A minibinder for the ribosomal protein S18 acetylase RimI

The target was RimI, the ribosomal protein S18 acetylase of Cryptosporangium, or possibly one domain of it. The binding site lay mainly across helices and adjoining loops in the first half of the chain.

Target sequence: MKHHDPTAPLPPEYRIRQCRREDLFGVIHVDAMAFAGHDLFPGFFFVQALDICGDGFLIADFHNEIVGYAIAARRQDEVLQGWILSTGVLPDHQRRGIGSNLTAQVELFLARAGVSATVLTVDPENATALRFYQRLGYEQVSRFPDHFGEREDRILMKRRLN

Starting binder, 90 residues: MTRAQKVRFLKAMGGLFSIPQGRELMRSSPESARRYLRFLDAAAEDLPEELAEADSEEERRDILRAARRVVREHARLRAVLADDVDLPDD

Predicted complex (target, then binder):
């Protein structure tokens, strides 16, 4: 029953809402649990992201526990584009449609702000993330070989919003 | 939590208390403070087994370095929660 279809309903025990300052401990915990090694953000990144991104910073709640998040923002230099800066879901809550619902809701936020396309980057070695975004309609646009050092390639992916 | 996940979390939390907004997070959210304290206590309780299972001197040194970070973070958390008015000195 585990679908990543963006139109699948969120199971009723989960709720997606705007992030608040008191949620940031849980967001940092999700980030630490969900990612191995290469994309660890320092804790202050999330504090600043909340201040800057506001309504584009969403969390997924399960019985008063933060189990997922998504952070998105409109580009200041290309106002018709938005970035998904970071997403994460706790391993025990993955494959339940939470990631796709978080992504859909930050895309809706961006579309309401006038954005017509979203971009993000994925580690080329992260086949699971590549397939996840491809199923959501993201297409690879380019690859940045060794842009951030040896074995720091990134794939830029893009999706047009209606 | 794996040892790698614990180290990542410790590093992320350690940098947080260097800024006023991170200290305010813990002062304004007693539940967050309690959860972090429980994490630090559990990490400390895990140390003897982790040291016993270590495969190399390098791994043992890494575990002991993490242990010192746990002690420091516990002290910093207590200082943050006790300080109502001023930023702590170094």
């Amino acid at each position: 029953m585990k679908h990543h279809d963006p139109t699948a309903p969120l199971p009723p025990e989960y709720r997606i809402r705007q992030c608040r300052r008191e949620d940031l401990f849980g967001v940092i915990h999700v980030d630490a649990m969900a990612f191995a090694g290469h994309d660890l953000f320092p804790g202050f990144f999330f504090v600043q992201a909340l201040d800057i991104c506001g309504d584009g910073f969403l969390i997924a709640d399960f019985h008063n526990e933060i189990v997922g998040y998504a952070i998105a923002a409109r580009r200041q230099d290309e106002v018709l584009q938005g970035w998904i800066l970071s997403t994460g879901v706790l391993p025990d809550h993955q494959r339940r449609g939470i990631g796709s619902n978080l992504t859909a809701q930050v895309e809706l936020f961006l579309a309401r702000a006038g954005v017509s396309a979203t971009v993000l980057t994925v580690d080329p070695e992260n086949a699971t993330a590549l397939r996840f975004y491809q199923r959501l309609g993201y297409e690879q646009v380019s690859r940045f070989p060794d842009h951030f050092g040896e074995r720091e390639d990134r794939i830029l992916m893009k999706r047009r919003l209606n | 939590m794996t040892r790698a996940q614990k180290v990542r979390f410790l590093k992320a939390m350690g940098g947080l208390f260097s800024i006023p907004q991170g200290r305010e997070l813990m002062r304004s959210s007693p539940e967050s403070a309690r959860r972090y304290l429980r994490f630090l206590d559990a990490a400390a309780e895990d140390l003897p087994e982790e040291l016993a299972e270590a495969d190399s001197e390098e791994e043992r040194r890494d575990i002991l370095r993490a242990a010192r970070r746990v002690v420091r973070e516990h002290a910093r958390l207590r200082a943050v929660l006790a300080d109502d008015v001023d930023l702590p000195d170094d």

One part of the site held target F25, I28, H29, A32 and M33, and another held target P42, G43, F44 and V47, with the charged R21, E22 and E65 nearby. The binder's first helix spanned both parts, and its second and third helices also reached the target. Nothing was measured in the laboratory; all structures and effects on binding were computed. Each mutant was compared with the parent sequence, meaning the best design up to that point.

Mutant 1. In terms of predicted binding, S32A made the binder inferior to the parent sequence. Binder S32, in the third helix, had rested against target F25, whereas alanine only grazed the ring. Elsewhere, binder L16 gained contact with target I28, and binder L25 lost contact with target E22. The serine hydroxyl may have helped to seat the third helix, and serine was retained.

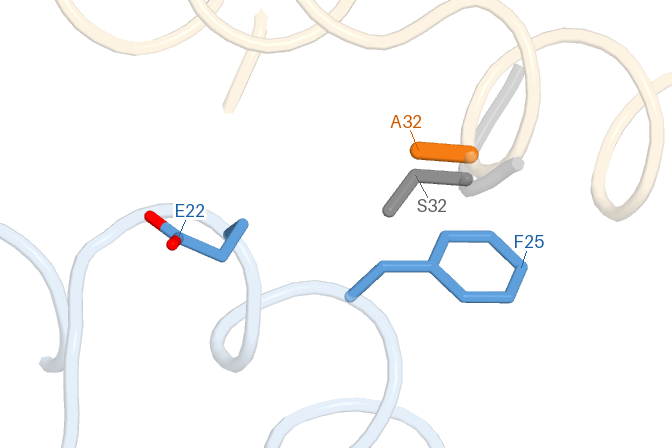
The S32A mutation beside target E22 and F25, with the old side chain in gray, the new one in orange and target residues in blue. Each close-up shows one of several predicted models, with close polar atoms joined by dashes; some don't hold up in repeat predictions, and the text doesn't count them.

Mutant 2. The takeaway for R8W+L16Q was that predicted binding deteriorated sharply. Both positions lay in the first helix, where binder R8 had hydrogen-bonded to the backbone of target A32 and F35 and touched target L40, while binder L16 had covered target G43 and V47. The mutant could not be placed reliably on the target and was dropped. A bulky indole beside the target backbone or a polar amide on a nonpolar patch could each have been responsible.

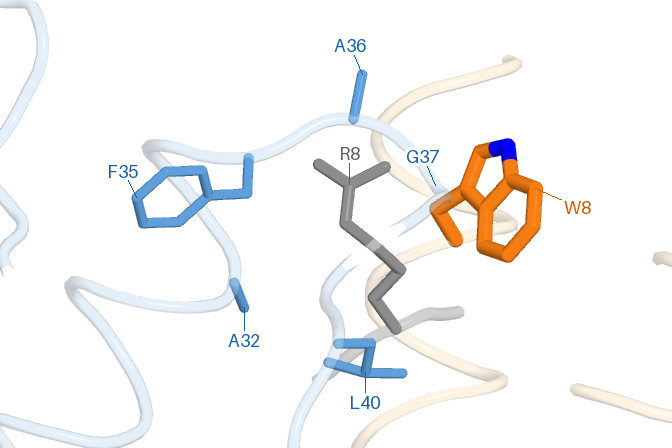
R8W, laid onto the parent's pose, with target A32, F35, A36, G37 and L40.

Mutant 3. When L16Y was evaluated, the result was a far looser predicted binder than the parent sequence. The leucine's fit against target G43 and V47 gave way to a complex with no dependable geometry. Tyrosine brought both a larger ring and a hydroxyl, which may have been costly to bury on this largely nonpolar surface. Leucine stayed.

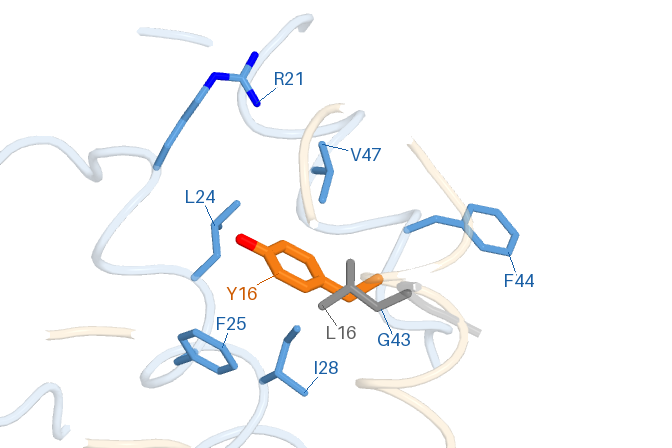
L16Y among target L24, F25, I28, G43, F44 and V47.

Mutant 4. Once mutated by F9D+I19L, the binder was expected to bind much less strongly. Binder F9, in the first helix, had nestled among target F25, I28, H29 and A32, and binder I19, in the following loop, had leaned on target F44. No convincing bound arrangement emerged, and the pair was discarded. Putting a carboxylate in place of a well-packed ring seemed the likelier cause, although it was not separated from the conservative loop mutation.

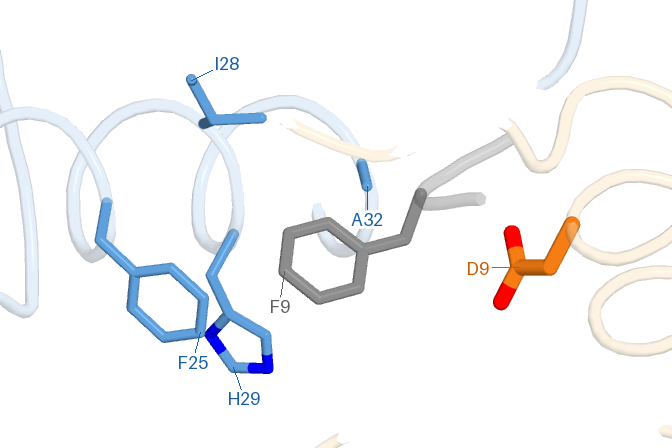
F9D, laid onto the parent's pose, with target F25, I28, H29 and A32.

Mutant 5. Bearing the M13E substitution, the binder was predicted to bind far less strongly. From the first helix, binder M13 had lain against target F25 and I28, but the position of the glutamate mutant on the target was uncertain. Those hydrocarbon side chains presumably offered nothing to repay the cost of stripping water from a charge. Methionine was kept.

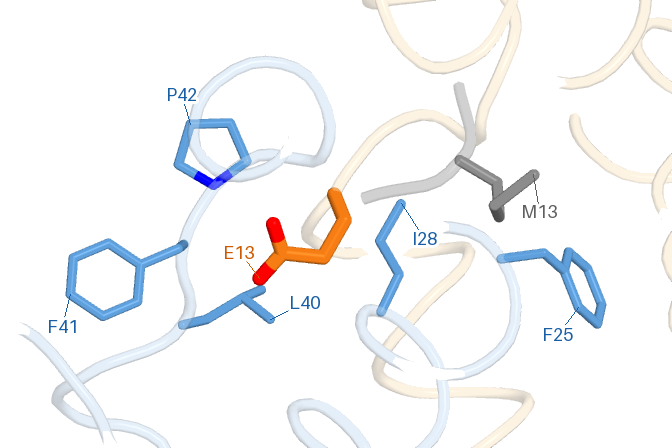
M13E, laid onto the parent's pose, with target F25, I28, L40, F41 and P42.

Mutant 6. In modelled binding, S32D+R35K made the binder superior to the parent sequence. Both third-helix positions still met target F25, and binder K35 added a salt bridge to target E65 that arginine had not made. Binder R8 also gained a hydrogen bond to the backbone of target H38, binder L16 reached target I28, and binder Q21 drew away from target V47. The new ion pair was a plausible source of the gain, but the credit could not be divided between the mutations. Both were carried forward.

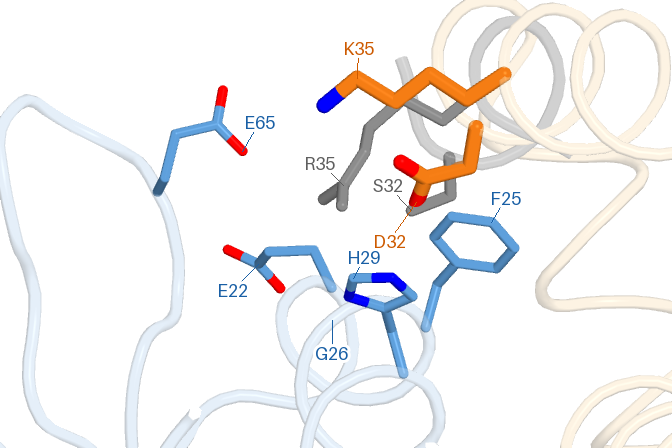
S32D+R35K with target E22, F25, G26, H29 and E65.

Mutant 7. For R8A, the finding was that computed binding improved. In the model of the new parent, binder R8 had formed a salt bridge with target D31, hydrogen-bonded to the backbone of target D31, F35 and H38, and pressed on target A32 and D39. Alanine gave up the polar network and simply sat against target A32 and A36. The contacts alone did not explain the gain; perhaps desolvating and immobilizing the arginine had cost more than its bonds returned. R8A joined the parent sequence.

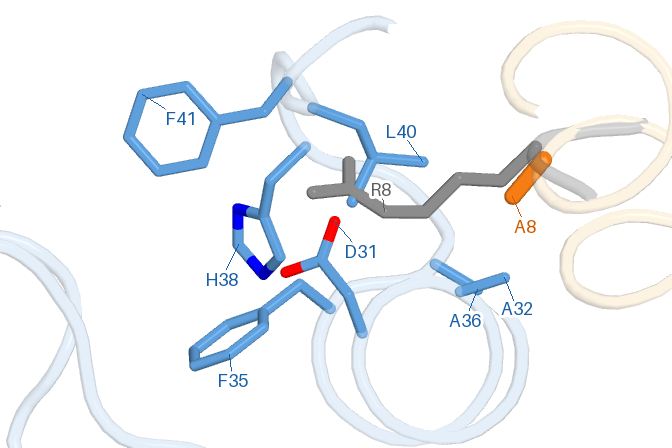
R8A with target D31, A32, F35, A36 and H38.

Mutant 8. Evaluation of L16F+I19V gave a binder predicted to be about as tight as the parent sequence. Binder F16 kept the leucine's contacts with target I28 and G43 and extended to V47. The shorter binder V19 held target F44 but let go of V47, which binder Q21 now touched. Gains and losses around that valine may have cancelled, and neither mutation was adopted. The tolerance of phenylalanine hinted that the hydroxyl had been the trouble in L16Y, though the surrounding sequences differed.

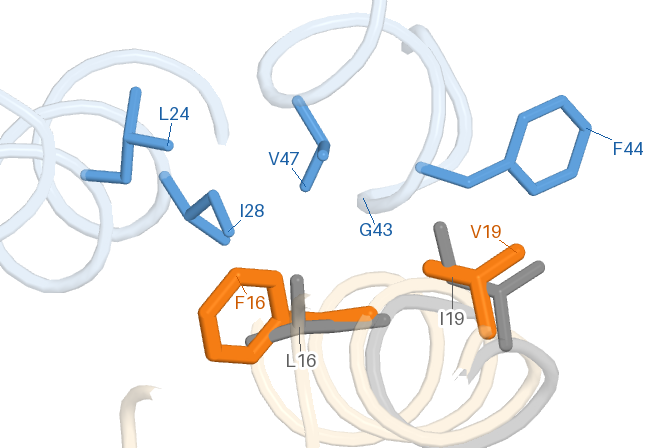
L16F+I19V with target L24, I28, G43, F44 and V47.

Mutant 9. With F9L+K35M introduced, the binder was expected to bind less strongly. Binder L9 still met target H29 and A32 but fell short of F25 and I28, and binder M35 kept neither the salt bridge to target E65 nor the contact with F25. Binder Y36 also left that ring, while binder L16 and L25 moved onto it. Either the smaller side chain at position 9 or the missing charge at 35 could have accounted for the decline, and the parent stood.

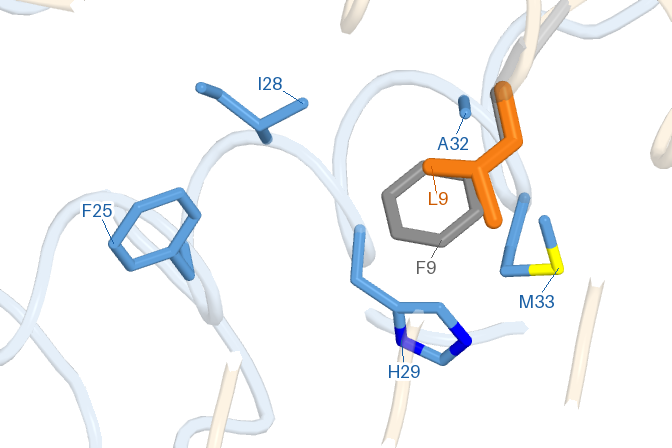
F9L with target F25, I28, H29, A32 and M33.

Mutant 10. Carrying L25V+H74Y, the binder bound with essentially unchanged predicted strength. In the second helix, binder V25 preserved the leucine's contact with target R21 and added one with target L24. Binder position 74, in the fourth helix, made no consistent contact as either histidine or tyrosine. A smaller aliphatic side chain apparently sufficed at position 25, but neither mutation was taken up.

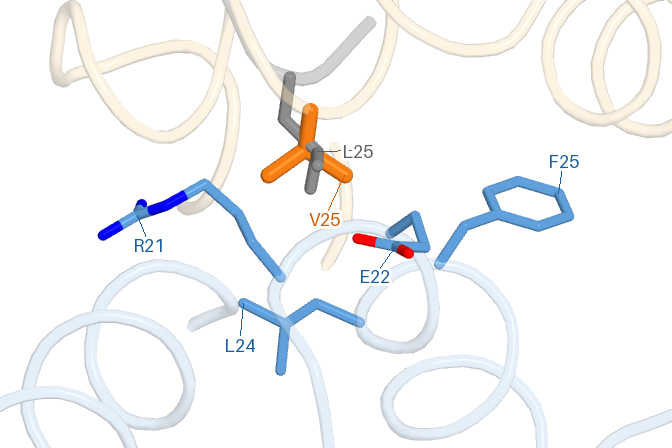
L25V with target R21, E22, L24 and F25.

Mutant 11. As to predicted binding, L16F+L25P left the binder far inferior to the parent sequence. Binder F16 spread beyond target I28 and G43 to L24, F25 and V47, whereas binder P25 lost the leucine's hold on target R21. Other contacts formed, including binder F17 with target F25, but binder A8 parted from target A32 and A36, and binder F9 from target F25. Since L16F had been tolerated in mutant 8, the likelier culprit was proline, which lacks a backbone amide hydrogen and may have distorted the second helix. The pair was rejected.

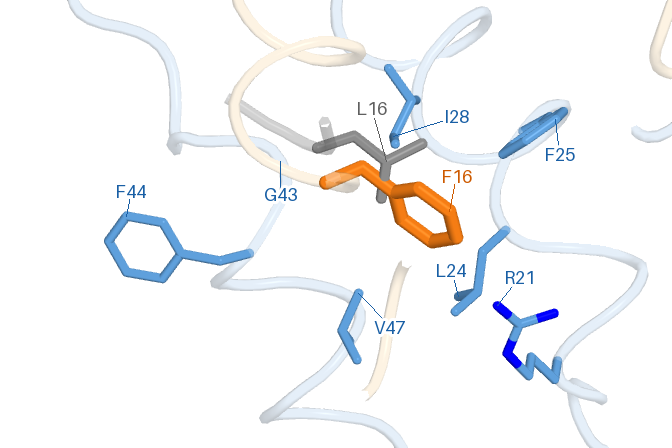
L16F with target R21, L24, F25, I28, G43 and V47.

Mutant 12. The upshot of Q5E+K35L was that modelled binding deteriorated greatly. In the first helix, binder E5 remained against target M33 and A36 but lost the glutamine's hydrogen bond to the M33 backbone, as expected when an amide donor becomes a carboxylate. Binder L35 only brushed target F25 and could not pair with target E65. Each mutation thus removed a polar interaction, and their shares of the loss were unknown. Neither was kept.

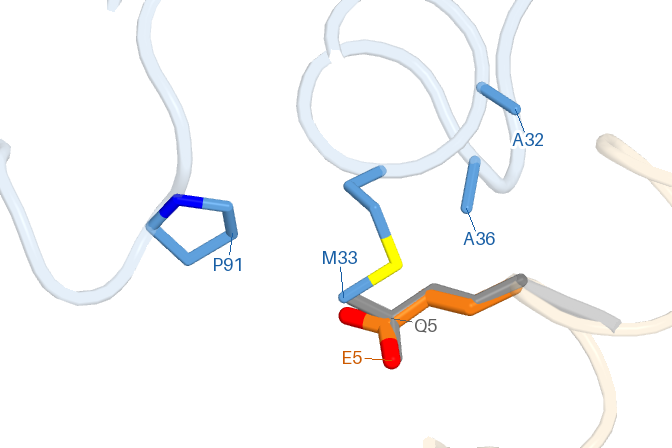
Q5E with target A32, M33, A36 and P91.

Mutant 13. When D32A was assessed, it yielded a looser predicted binder than the parent sequence. Alanine lay against target F25 just as binder D32 had, so the contacts offered no explanation. Alanine had now fared worse than both serine and aspartate, which suggested that this position suited a small polar side chain. Aspartate remained.

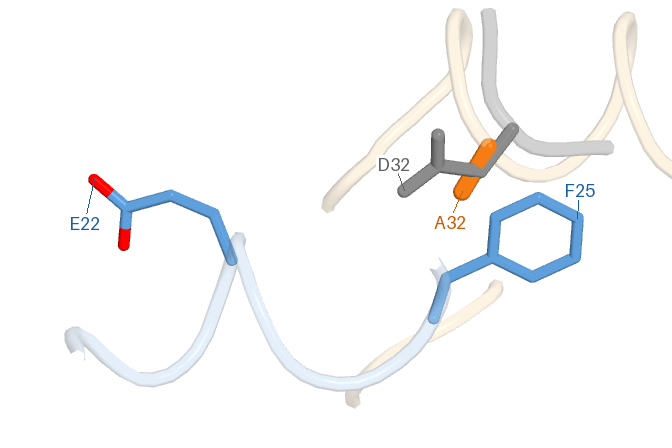
D32A with target E22 and F25.

Mutant 14. Altered by A8L+L16F, the binder was expected to bind far less strongly. Binder A8 had fitted against target A32 and A36, and binder L16 against target I28 and G43, but the mutant found no well-defined placement and was set aside. Given the earlier tolerance of F16 alongside V19, crowding by leucine at position 8 was a reasonable inference, although F16 might also have fitted less well beside binder I19.

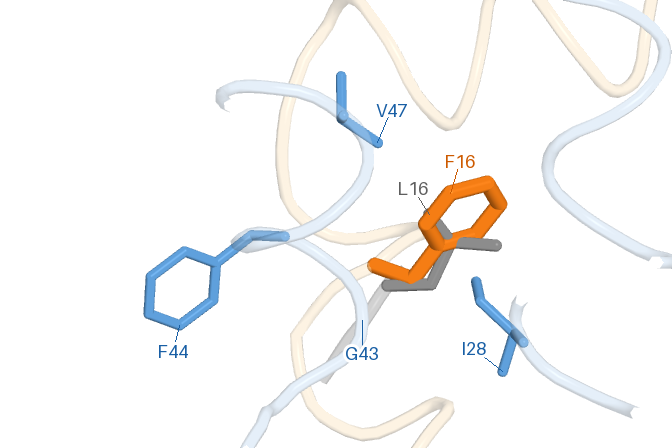
L16F with target I28, G43, F44 and V47.

Mutant 15. Bearing A8F+Q21F, the binder was computed to bind much more weakly. The rings replaced the methyl group facing target A32 and A36 and a second-helix glutamine that had scarcely reached target V47. No trustworthy complex was obtained, and the parent was unchanged. Tryptophan, leucine and phenylalanine at binder position 8 had each accompanied a large loss, consistent with little room for hydrophobic bulk, though none was tried alone.

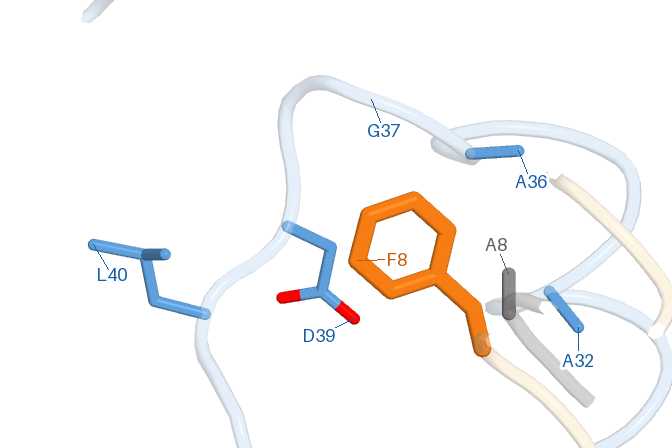
A8F with target A32, A36, G37, D39 and L40.

Mutant 16. In terms of expected binding, G15E made the binder superior to the parent sequence. Binder G15, in the first helix, had only skimmed target P42, G43 and F44. Glutamate lay against P42 and F44 and hydrogen-bonded to the backbone of G43, while the backbone hydrogen bond between binder A12 and target G43 disappeared. Its methylene groups probably filled a gap while its carboxylate found a polar partner, something the surface facing binder M13 had seemed to lack. G15E was carried forward.

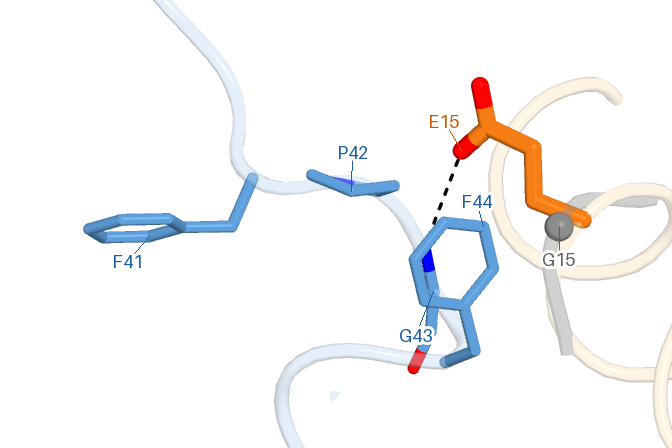
G15E with target F41, P42, G43 and F44.

Mutant 17. The takeaway for M26Q+K35E was that predicted binding fell steeply. Binder Q26, in the second helix, kept little of the methionine's contact with target F25, and binder E35 lost both F25 and the salt bridge to target E65. Binder F9 and Y36 also left target F25, where binder L16 and F17 moved in, and binder E15 slipped off target F44. Repulsion from target E65 and poorer hydrophobic packing may both have contributed. The pair was discarded.

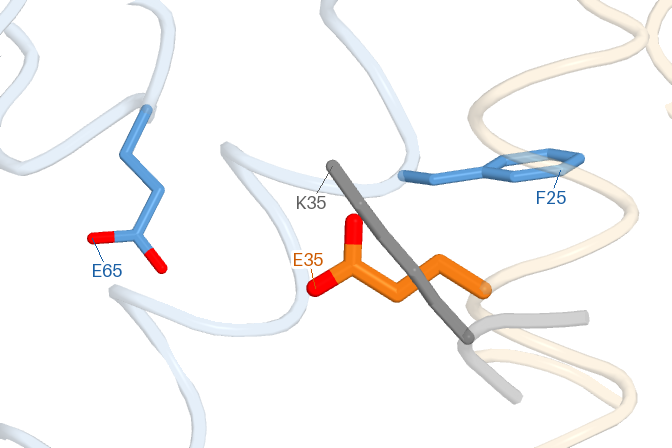
K35E with target F25 and E65.

The best design was therefore mutant 16, which carried R8A+G15E+S32D+R35K. It was predicted to bind far better than the starting binder, and its interface was modelled with confidence.

Final sequence: MTRAQKVAFLKAMGELFSIPQGRELMRSSPEDARKYLRFLDAAAEDLPEELAEADSEEERRDILRAARRVVREHARLRAVLADDVDLPDD

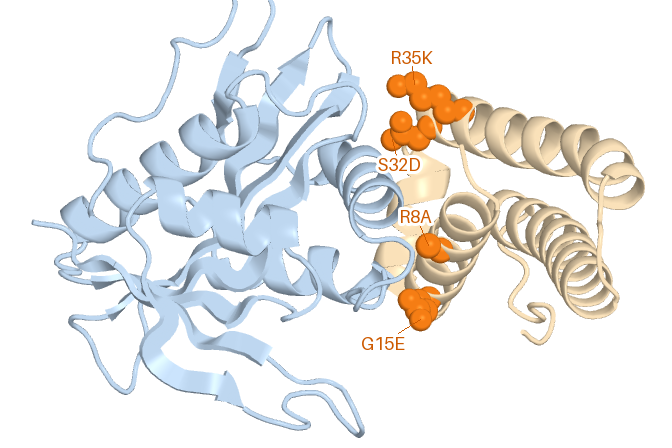
The whole final complex, with the target in pale blue, the binder in pale orange and the side chains that differ from the start as orange spheres.

Overall, the predictions favored a hydrophobic center built around target F25 and I28. It was supplied by an aromatic binder F9 and nonpolar M13 and L16, with binder M26 and Y36 also bordering target F25 and binder I19 covering target F44. Around that center they favored polar side chains with definite partners: binder Q5 for the backbone of target M33, binder E15 for the backbone of target G43, and binder K35 for target E65, although only E15 was tested by a single mutation. Binder position 8 did best as alanine, and position 32 as a small polar residue. Phenylalanine at 16 together with valine at 19 was tolerated, as was valine at 25, without predicted benefit.

The predictions disfavored glutamate at binder position 13, tyrosine at 16 and alanine at 32. On the less certain evidence of paired mutations, they also argued against hydrophobic bulk at 8, loss of the ring at 9, proline in the second helix, and a neutral or acidic residue at 35.